# Reading a minibinder's interface with a cupin domain

The surface covered by the binder is a stretch of β-strands and adjoining loops, where aromatic and aliphatic side chains mix with charged ones. It belongs to the target, an (S)-ureidoglycine aminohydrolase cupin domain-containing protein from Alcaligenaceae. The 73-residue minibinder meets it mainly through helix 3, helix 4 and the loop between them.

Target sequence: MSDKNPSLVRFSTGPLTNPTLGQPKRPLSGNACFRSVAMFEGYEGNVHGGVWESTSGTFQADTTGYIEFGHIVEGSCRVVDLDGTVNALGAGDSFVMPEGYHGRWEVDSFVKKIYFITKTA

Starting binder: NEMEKIKKEGLELVNQYAPKDLEKFKEALKNGKIFEALEELKKKYAGSDGDDPGHKMRFQISDLKRKIKKVNQ

Folding the sequences together gives this model.
């Protein structure tokens, strides 16, 4: 018996095709609009990856139960830790939110990222 | 027994994240269509996954689908 070799999944970072529209579930200020495209789901749903955009707004971040890797491809934002530490991120920056991270996103105009998230036990 | 736990967890998920869909979800449960209903919710809501609650909803739906597959083995 042989297993199929899986194909490479490419994350397109150009203009989003058929994005899902959304908004923060836990907003703090502003009226951020989300646009996203899911590009990968694997390992029985334990892993997801895609591209996400936000317009201006501030909203909570909470990674209880999962780890997020992100890479900013366009625009900028701040991700602020609970202790008040400001992490400014712009195009070319990568980050990890460890499991259980609590903080907030602050977007002054626009930010676009690729993300890859994995459920922890 | 396990399917009843899955149905309860699904109702809690829908009540928390998608209360407007609760009656539709209950109807799907009565008709044995829980897997399909979870797929619809995933498409409708989990595509907004730059929001932390959206990521959590996506994982919870995936968990329920996995549990359903295990029960049906």
């Amino acid at each position: 018996m042989s297993d199929k070799n899986p194909s490479l999944v490419r994350f397109s970072t150009g203009p989003l095709t058929n994005p899902t529209l959304g908004q923060p579930k836990r907003p703090l200020s502003g009226n951020a609009c989300f646009r996203s495209v899911a590009m990968f789901e694997g390992y029985e749903g334990n892993v997801h990856g895609g591209v996400w955009e936000s317009t201006s707004g501030t909203f909570q971040a909470d990674t209880t139960g999962y780890i997020e890797f992100g890479h900013i491809v366009e625009g900028s934002c701040r991700v602020v830790d609970l202790d008040g530490t400001v992490n400014a991120l712009g195009a070319g920056d990568s980050f990890v939110m460890p499991e259980g991270y609590h903080g907030r996103w602050e977007v002054d105009s626009f930010v676009k990222k690729i993300y890859f998230i994995t459920k922890t036990a | 027994n396990e399917m009843e736990k899955i149905k309860k967890e699904g109702l809690e998920l829908v009540n928390q994240y998608a209360p407007k869909d609760l009656e539709k979800f209950k109807e799907a449960l009565k008709n044995g269509k829980i897997f399909e209903a979870l797929e619809e919710l995933k498409k409708k809501y989990a595509g907004s996954d730059g929001d932390d609650p959206g990521h959590k909803m996506r994982f919870q739906i995936s968990d329920l689908k996995r549990k359903i597959k295990k029960v049906n083995q």

All structures and binding effects here are inferred by computation, and none has been measured. Mutations are always in the binder, and each mutant is compared with the parent, the best design so far.

## The connecting loop and its flanks

Q: Is G47L/H55R a predicted upgrade or downgrade for binding?

A: Neither; a sideways move. In helix 3, Leu47 rests on target Thr20, where glycine made a backbone hydrogen bond to target Ser36. In helix 4, Arg55 keeps histidine's contacts with target Tyr66 and Ile117 and pairs with Glu68, but also approaches the positive Lys113. Attraction and repulsion may cancel. The starting design remains the parent.

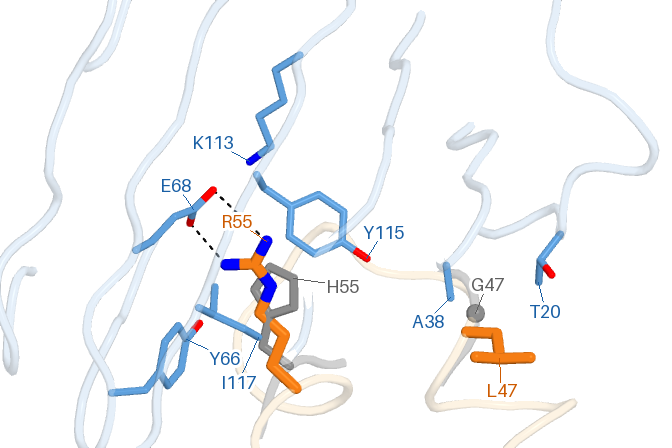
G47L/H55R near target Thr20, Glu68 and Lys113, with old side chains in gray, new ones in orange and target residues in blue. Dashes in these pictures mark polar contacts in a single prediction; a bond that most other predictions lack is treated as absent in the text.

Q: How is modelled binding affected by G50I/P53D?

A: It isn't, really. Loop residue Gly50 only grazed the target, whereas isoleucine lies against its Thr20, Leu21, Phe34, Arg35 and Ser36. Asp53, early in helix 4, keeps proline's contact with target Lys25 and adds a salt bridge to Arg26. These additions do not explain the flat result, and neither mutation is kept.

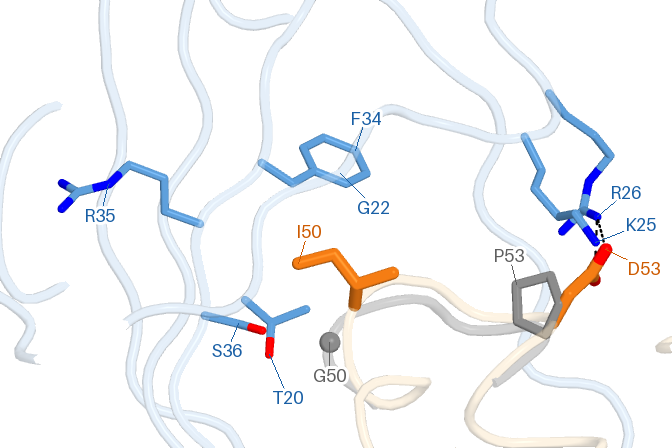
G50I/P53D near target Thr20, Arg26 and Phe34, with the old binder laid onto the new pose.

## Helix 4 and the patch around target Ile117

Q: True or false: compared with the parent, F59L/S62E changes predicted binding very little.

A: True. In the parent, binder Phe59 spans target Asn46, His48, Tyr66 and Ile117 through Lys119, while binder Ser62 touches target Gly45. The mutant cannot be placed reliably, so the tie says little about how leucine or glutamate fits. The parent stays.

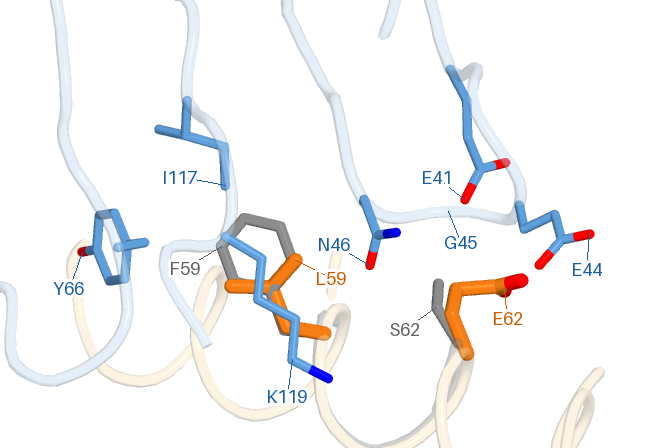
F59L/S62E near target Gly45, Tyr66 and Ile117.

Q: Is F59N/D63Y expected to be an upgrade or a downgrade?

A: A downgrade. A small amide replaces the binder's Phe59 ring, and tyrosine removes the charge that paired binder Asp63 with target Lys119. Either loss could matter, but the mutant's position is too uncertain to tell.

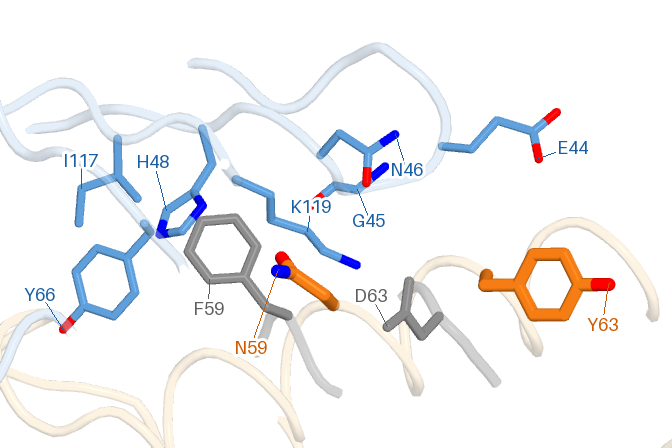
F59N/D63Y near target Tyr66, Ile117 and Lys119.

Q: What does K42H/F59V do to computed binding?

A: It weakens it. Lys42 in helix 3 formed a salt bridge with target Glu41, which a mostly neutral histidine is less suited to, and valine has less reach than phenylalanine. With no dependable model of this complex, both explanations are tentative.

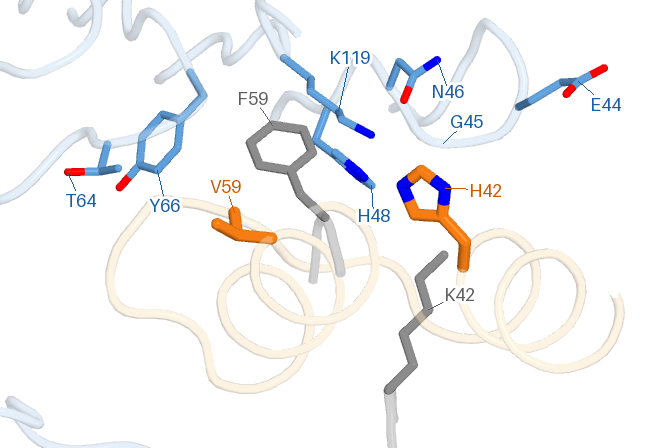
K42H/F59V with target Asn46, His48 and Tyr66.

Q: True or false: P53E/S62Y leaves predicted binding much as it is.

A: False; it improves greatly. Where serine touched only Gly45 of the target, binder Tyr62 also lies against Glu41 and Glu44 and hydrogen-bonds to Glu41. Binder Glu53 stays on target Lys25 and bridges to Arg26, though it nears the acidic Asp62.

The binder shifts, gaining backbone hydrogen bonds to target Ser36 and Trp52 and a bond from its Lys56 to the target's Asp62 backbone. Its Lys42 lets go of target Glu41, and its Asp49 of Tyr115. Tyrosine's reach plausibly helps, but neither mutation is tested alone. This mutant becomes the parent.

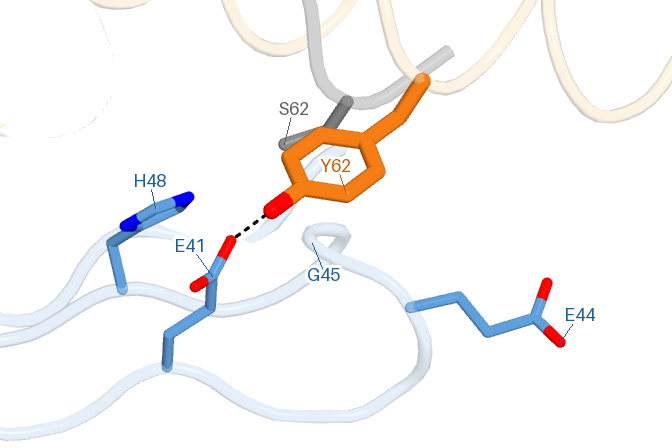
S62Y with target Glu41, Glu44, Gly45 and His48.

## Around the target's Asp62 and Tyr66

Q: Do the predictions make D52S/H55N an upgrade or a downgrade?

A: An upgrade. At the start of helix 4, Asp52 hydrogen-bonded to target Tyr66 but sat near the negative Glu68. Serine drops both interactions, keeps a bond to the target's Asp62 backbone and also touches Ala61. Binder Asn55 now hydrogen-bonds to Tyr66 while preserving histidine's contacts with Tyr66 and Ile117.

The binder shifts again, and its Gly50 backbone trades target Trp52 for Lys113. The pair may relieve repulsion while keeping Tyr66 bonded. Both mutations are carried forward.

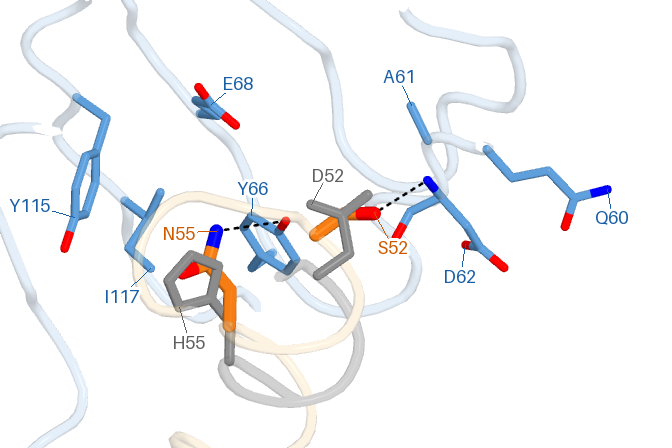
D52S/H55N near target Asp62, Tyr66 and Glu68.

Q: How does modelled binding respond to S52F/R58E?

A: Very negatively. Phenylalanine cannot make the side-chain hydrogen bonds available to Ser52 and may crowd target Ala61 and Asp62. Glutamate reverses the charge of binder Arg58, which lay on target His48. No trustworthy placement emerges to distinguish these effects.

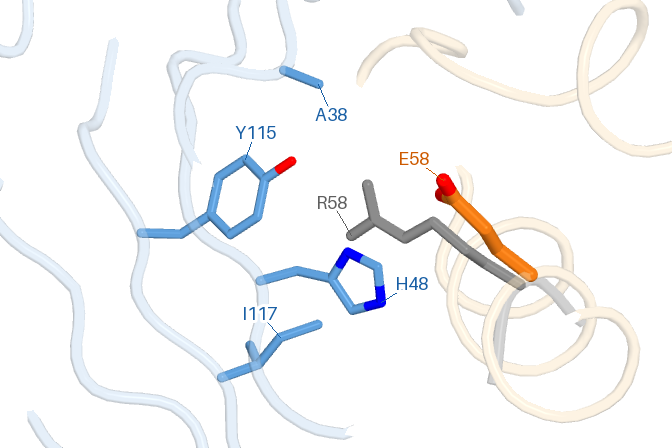
R58E near target His48, with the mutant laid onto the earlier design's pose.

## The end of helix 3 and the start of helix 4

Q: True or false: A46E/G47N makes little difference to expected binding.

A: False; it deteriorates sharply. Binder Ala46 touched target Thr20, and both it and Gly47 made backbone hydrogen bonds to target Ser36. Glu46 finds no lasting partner, and Asn47 only contacts Thr20. Backbone bonds from binder Tyr17 to target Lys25 and from Gly50 to target Lys113 also vanish, suggesting that the larger side chains disturb a close approach.

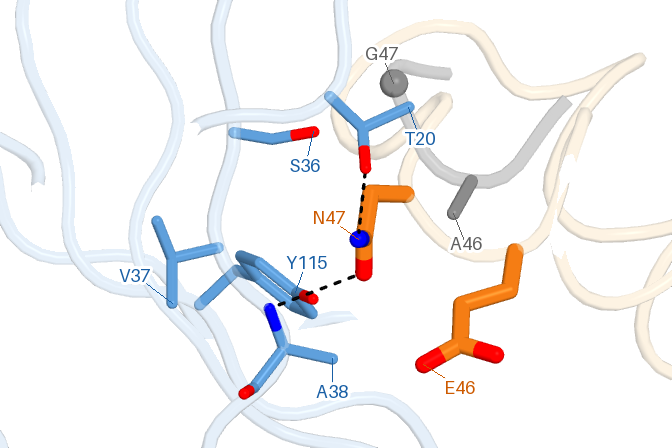
A46E/G47N near target Thr20 and Ser36, with the old binder laid onto the new pose.

Q: For predicted binding, is A46F/S52V an upgrade or a downgrade?

A: A large downgrade. A bulky ring replaces the alanine beside target Thr20, and valine removes the serine hydroxyl beside target Asp62. Crowding and lost hydrogen bonding are plausible causes, though the binder's location is unresolved.

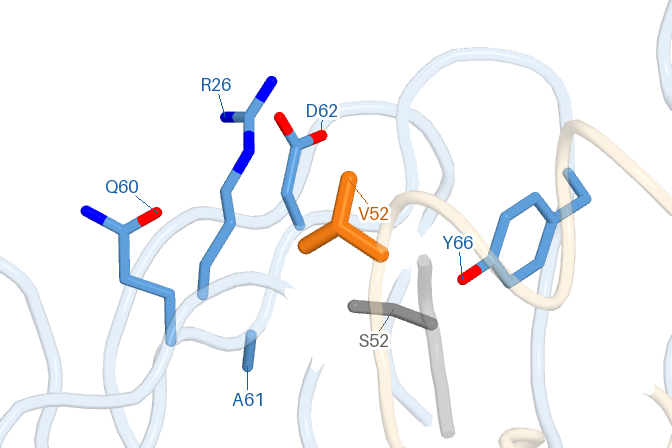
S52V near target Ala61, Asp62 and Tyr66.

Q: How is computed binding affected by G47V/K56Y?

A: It falls steeply, and the mutant's contacts cannot be read with confidence. Valine adds branching where glycine bonded to target Ser36. Tyrosine removes the charge of binder Lys56, which had a salt bridge and a hydrogen bond to target Asp62. Since Leu47 was tolerated in an earlier parent, bulk at 47 is not enough of an explanation.

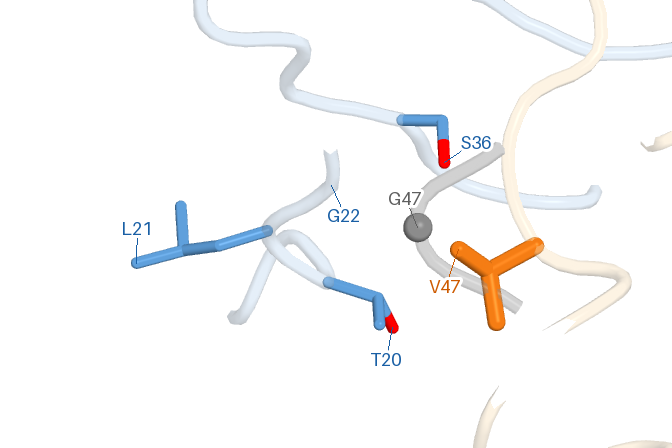
G47V near target Thr20 and Ser36, with the mutant laid onto the earlier design's pose.

## The loop and the length of helix 4

Q: True or false: D51Y/Y62E hardly alters predicted binding.

A: False; it becomes much weaker. In the loop, Asp51 touched only target Phe34, while tyrosine also reaches the target's Phe59, Ala61 and Trp105, hydrogen-bonding to the last. Binder Glu62, however, gives up tyrosine's hydrogen bond to target Glu41 and contact with His48, and sets a negative charge near Glu41. That exchange may outweigh the loop's new contacts.

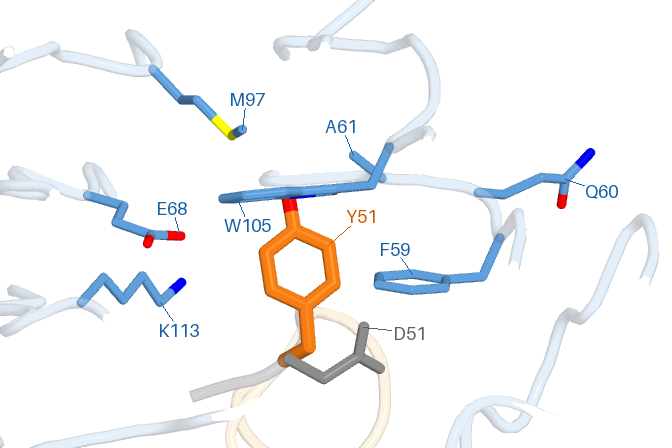
D51Y with target Phe59, Ala61 and Trp105.

Q: Is G50S/E53G a modelled upgrade or downgrade?

A: A marked downgrade. Binder Ser50 still hydrogen-bonds to target Lys113 and now touches Trp105. Gly53 loses glutamate's salt bridge to target Arg26 and scarcely reaches Lys25. Glycine may also loosen helix 4, which would fit binder Ser52 losing its bond to target Asp62 and Asn55 leaving target Ile117.

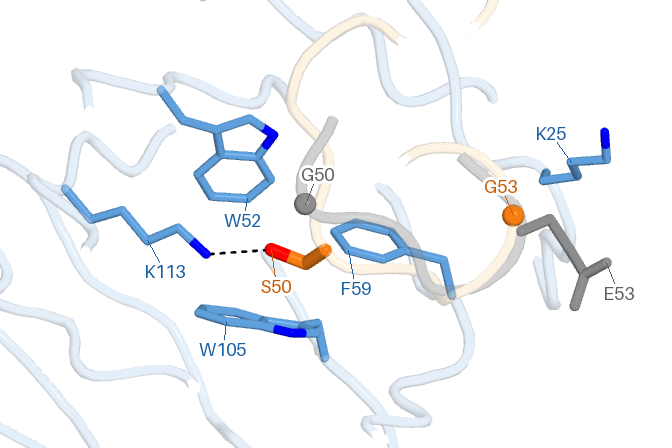
G50S/E53G near target Lys25, Trp105 and Lys113, with the old binder laid onto the new pose.

Q: How is S52D/F59L expected to affect binding?

A: Very negatively. Binder Asp52 retains serine's contacts and gains a salt bridge to target Arg26, but returns an acid to the side of target Asp62. Leu59 holds the target's Tyr66, Ile117 and Lys119 but loses Asn46, His48 and Thr118. The smaller footprint may contribute, although F59L was also part of an earlier, uncertain tie.

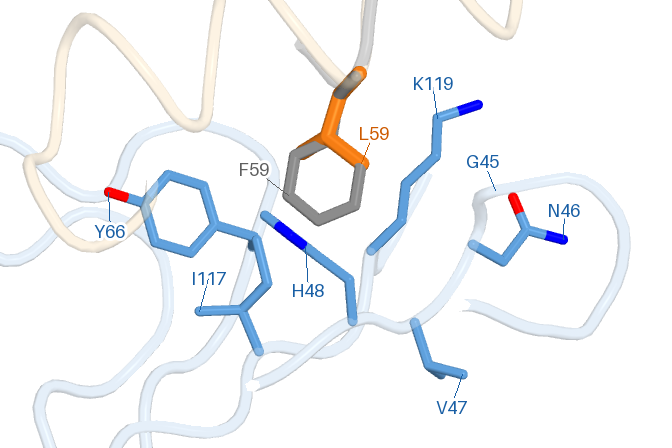
F59L with target Asn46, His48, Tyr66 and Ile117.

Q: True or false: E53I/M57A has little effect on computed binding.

A: False; it drops substantially. Binder Ile53 still touches target Lys25 and Arg26 but cannot form a salt bridge. Ala57 gives up methionine's faint contact with Lys25, and binder Lys56 loses its bond to the target's Asp62 backbone. Nonpolar contact seems a poor substitute for an acid beside these basic residues.

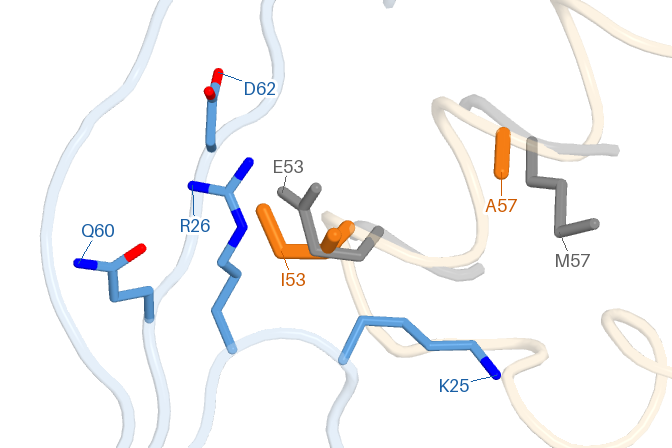
E53I/M57A near target Lys25, Arg26 and Asp62.

## Facing the target's Ser36 and Tyr115

Q: Is D49E/S52A a predicted upgrade or downgrade?

A: A large downgrade. Loop residue Asp49 brushed target Ser36, Trp52 and Tyr115, and glutamate settles on nothing. Ala52 still touches target Asp62 but loses the bond to its backbone, as does binder Lys56. The missing serine hydroxyl may be what unsettles this region.

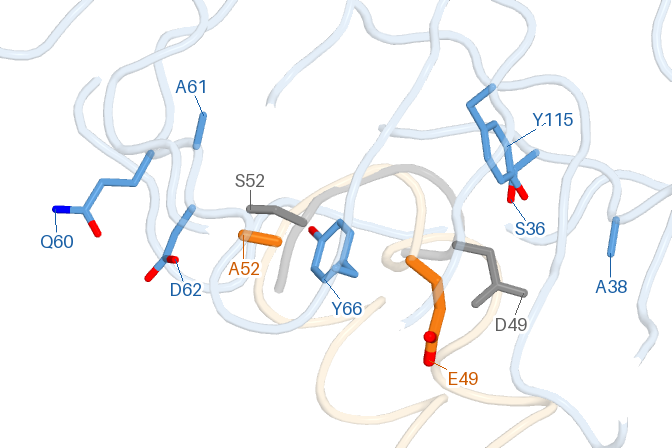
D49E/S52A near target Ser36, Asp62 and Tyr115.

Q: What happens to modelled binding with A46T/G50W?

A: It weakens greatly. Binder Thr46 loses alanine's hold on target Thr20 and Ser36. Trp50 hydrogen-bonds to Ser36 and lies against target Trp52 and Tyr115, but glycine's backbone bond to Lys113 is gone. Binder Asp49 now engages target Lys25 while Tyr17 and Tyr45 release it, suggesting a costly rearrangement.

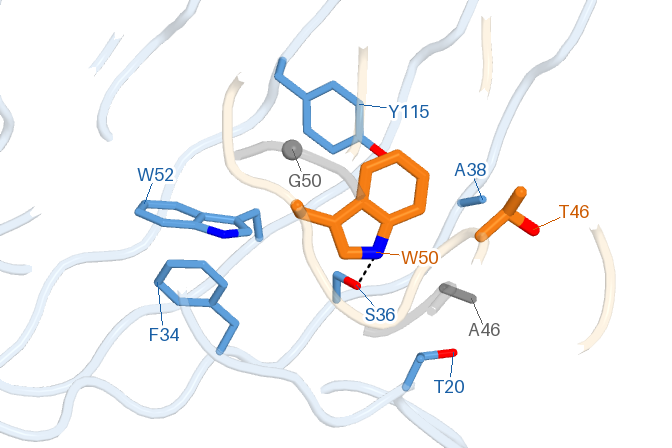
A46T/G50W near target Thr20, Ser36, Trp52 and Tyr115.

Q: True or false: D49Y/R58I changes predicted binding very little.

A: False; it improves. Binder Tyr49 makes a backbone hydrogen bond to target Ser36, which aspartate only brushed. Ile58 keeps arginine's contact with target His48, and binder Lys42 regains its salt bridge to target Glu41, though Tyr45 leaves target Lys25. Shedding two unpaired charges may ease burial, but the individual contributions are unknown. Both mutations are kept.

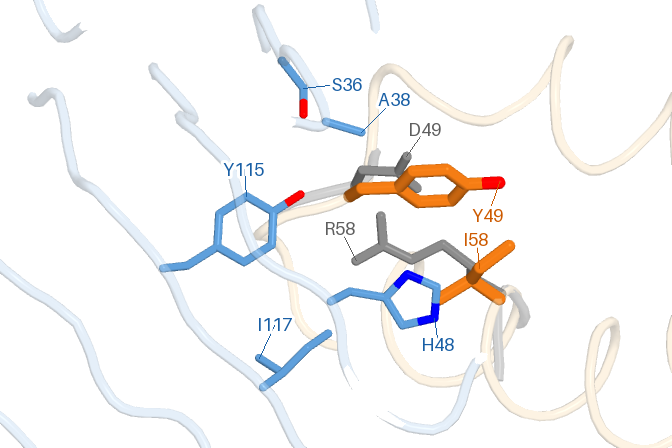
D49Y/R58I near target Ser36, His48 and Tyr115.

## What this surface asks of a binder

The best design overall carries D49Y/D52S/P53E/H55N/R58I/S62Y. Its interface is modelled with confidence, and it is predicted to bind far better than the starting design.

Final binder: NEMEKIKKEGLELVNQYAPKDLEKFKEALKNGKIFEALEELKKKYAGSYGDSEGNKMIFQIYDLKRKIKKVNQ

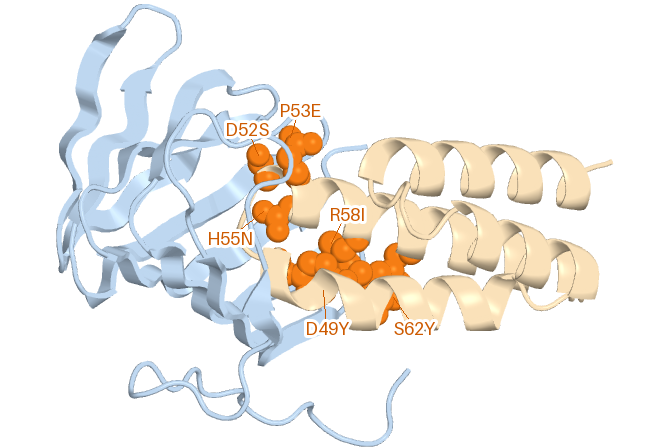
The whole final complex, with the target pale blue, the binder pale orange and side chains that differ from the start as orange spheres.

Because mutations came in pairs, single-position preferences are inferences. Along helix 4, the predictions favor an aromatic Phe59 across the target's His48, Tyr66 and Ile117, with nonpolar Ile58 beside it and Tyr62 bonding to target Glu41. They favor small, neutral hydrogen-bonding residues at 52 and 55, facing target Asp62 and Tyr66. Charges sit near opposite charges: binder Lys42, Lys56 and Asp63 pair with target Glu41, Asp62 and Lys119. Glu53 lies on target Lys25, although its Arg26 salt bridge is absent from the final model.

Around the loop, the predictions favor small residues at 46, 47 and 50 and tyrosine at 49, with the backbone bonding to target Ser36 and Lys113. They argue against enlarging Ala46, replacing the hydroxyl of Ser52, shrinking Phe59, stripping the charge from Glu53 or Lys56, and exchanging Tyr62 for an acid. New contacts that come at the cost of existing hydrogen bonds often accompany weaker predicted binding.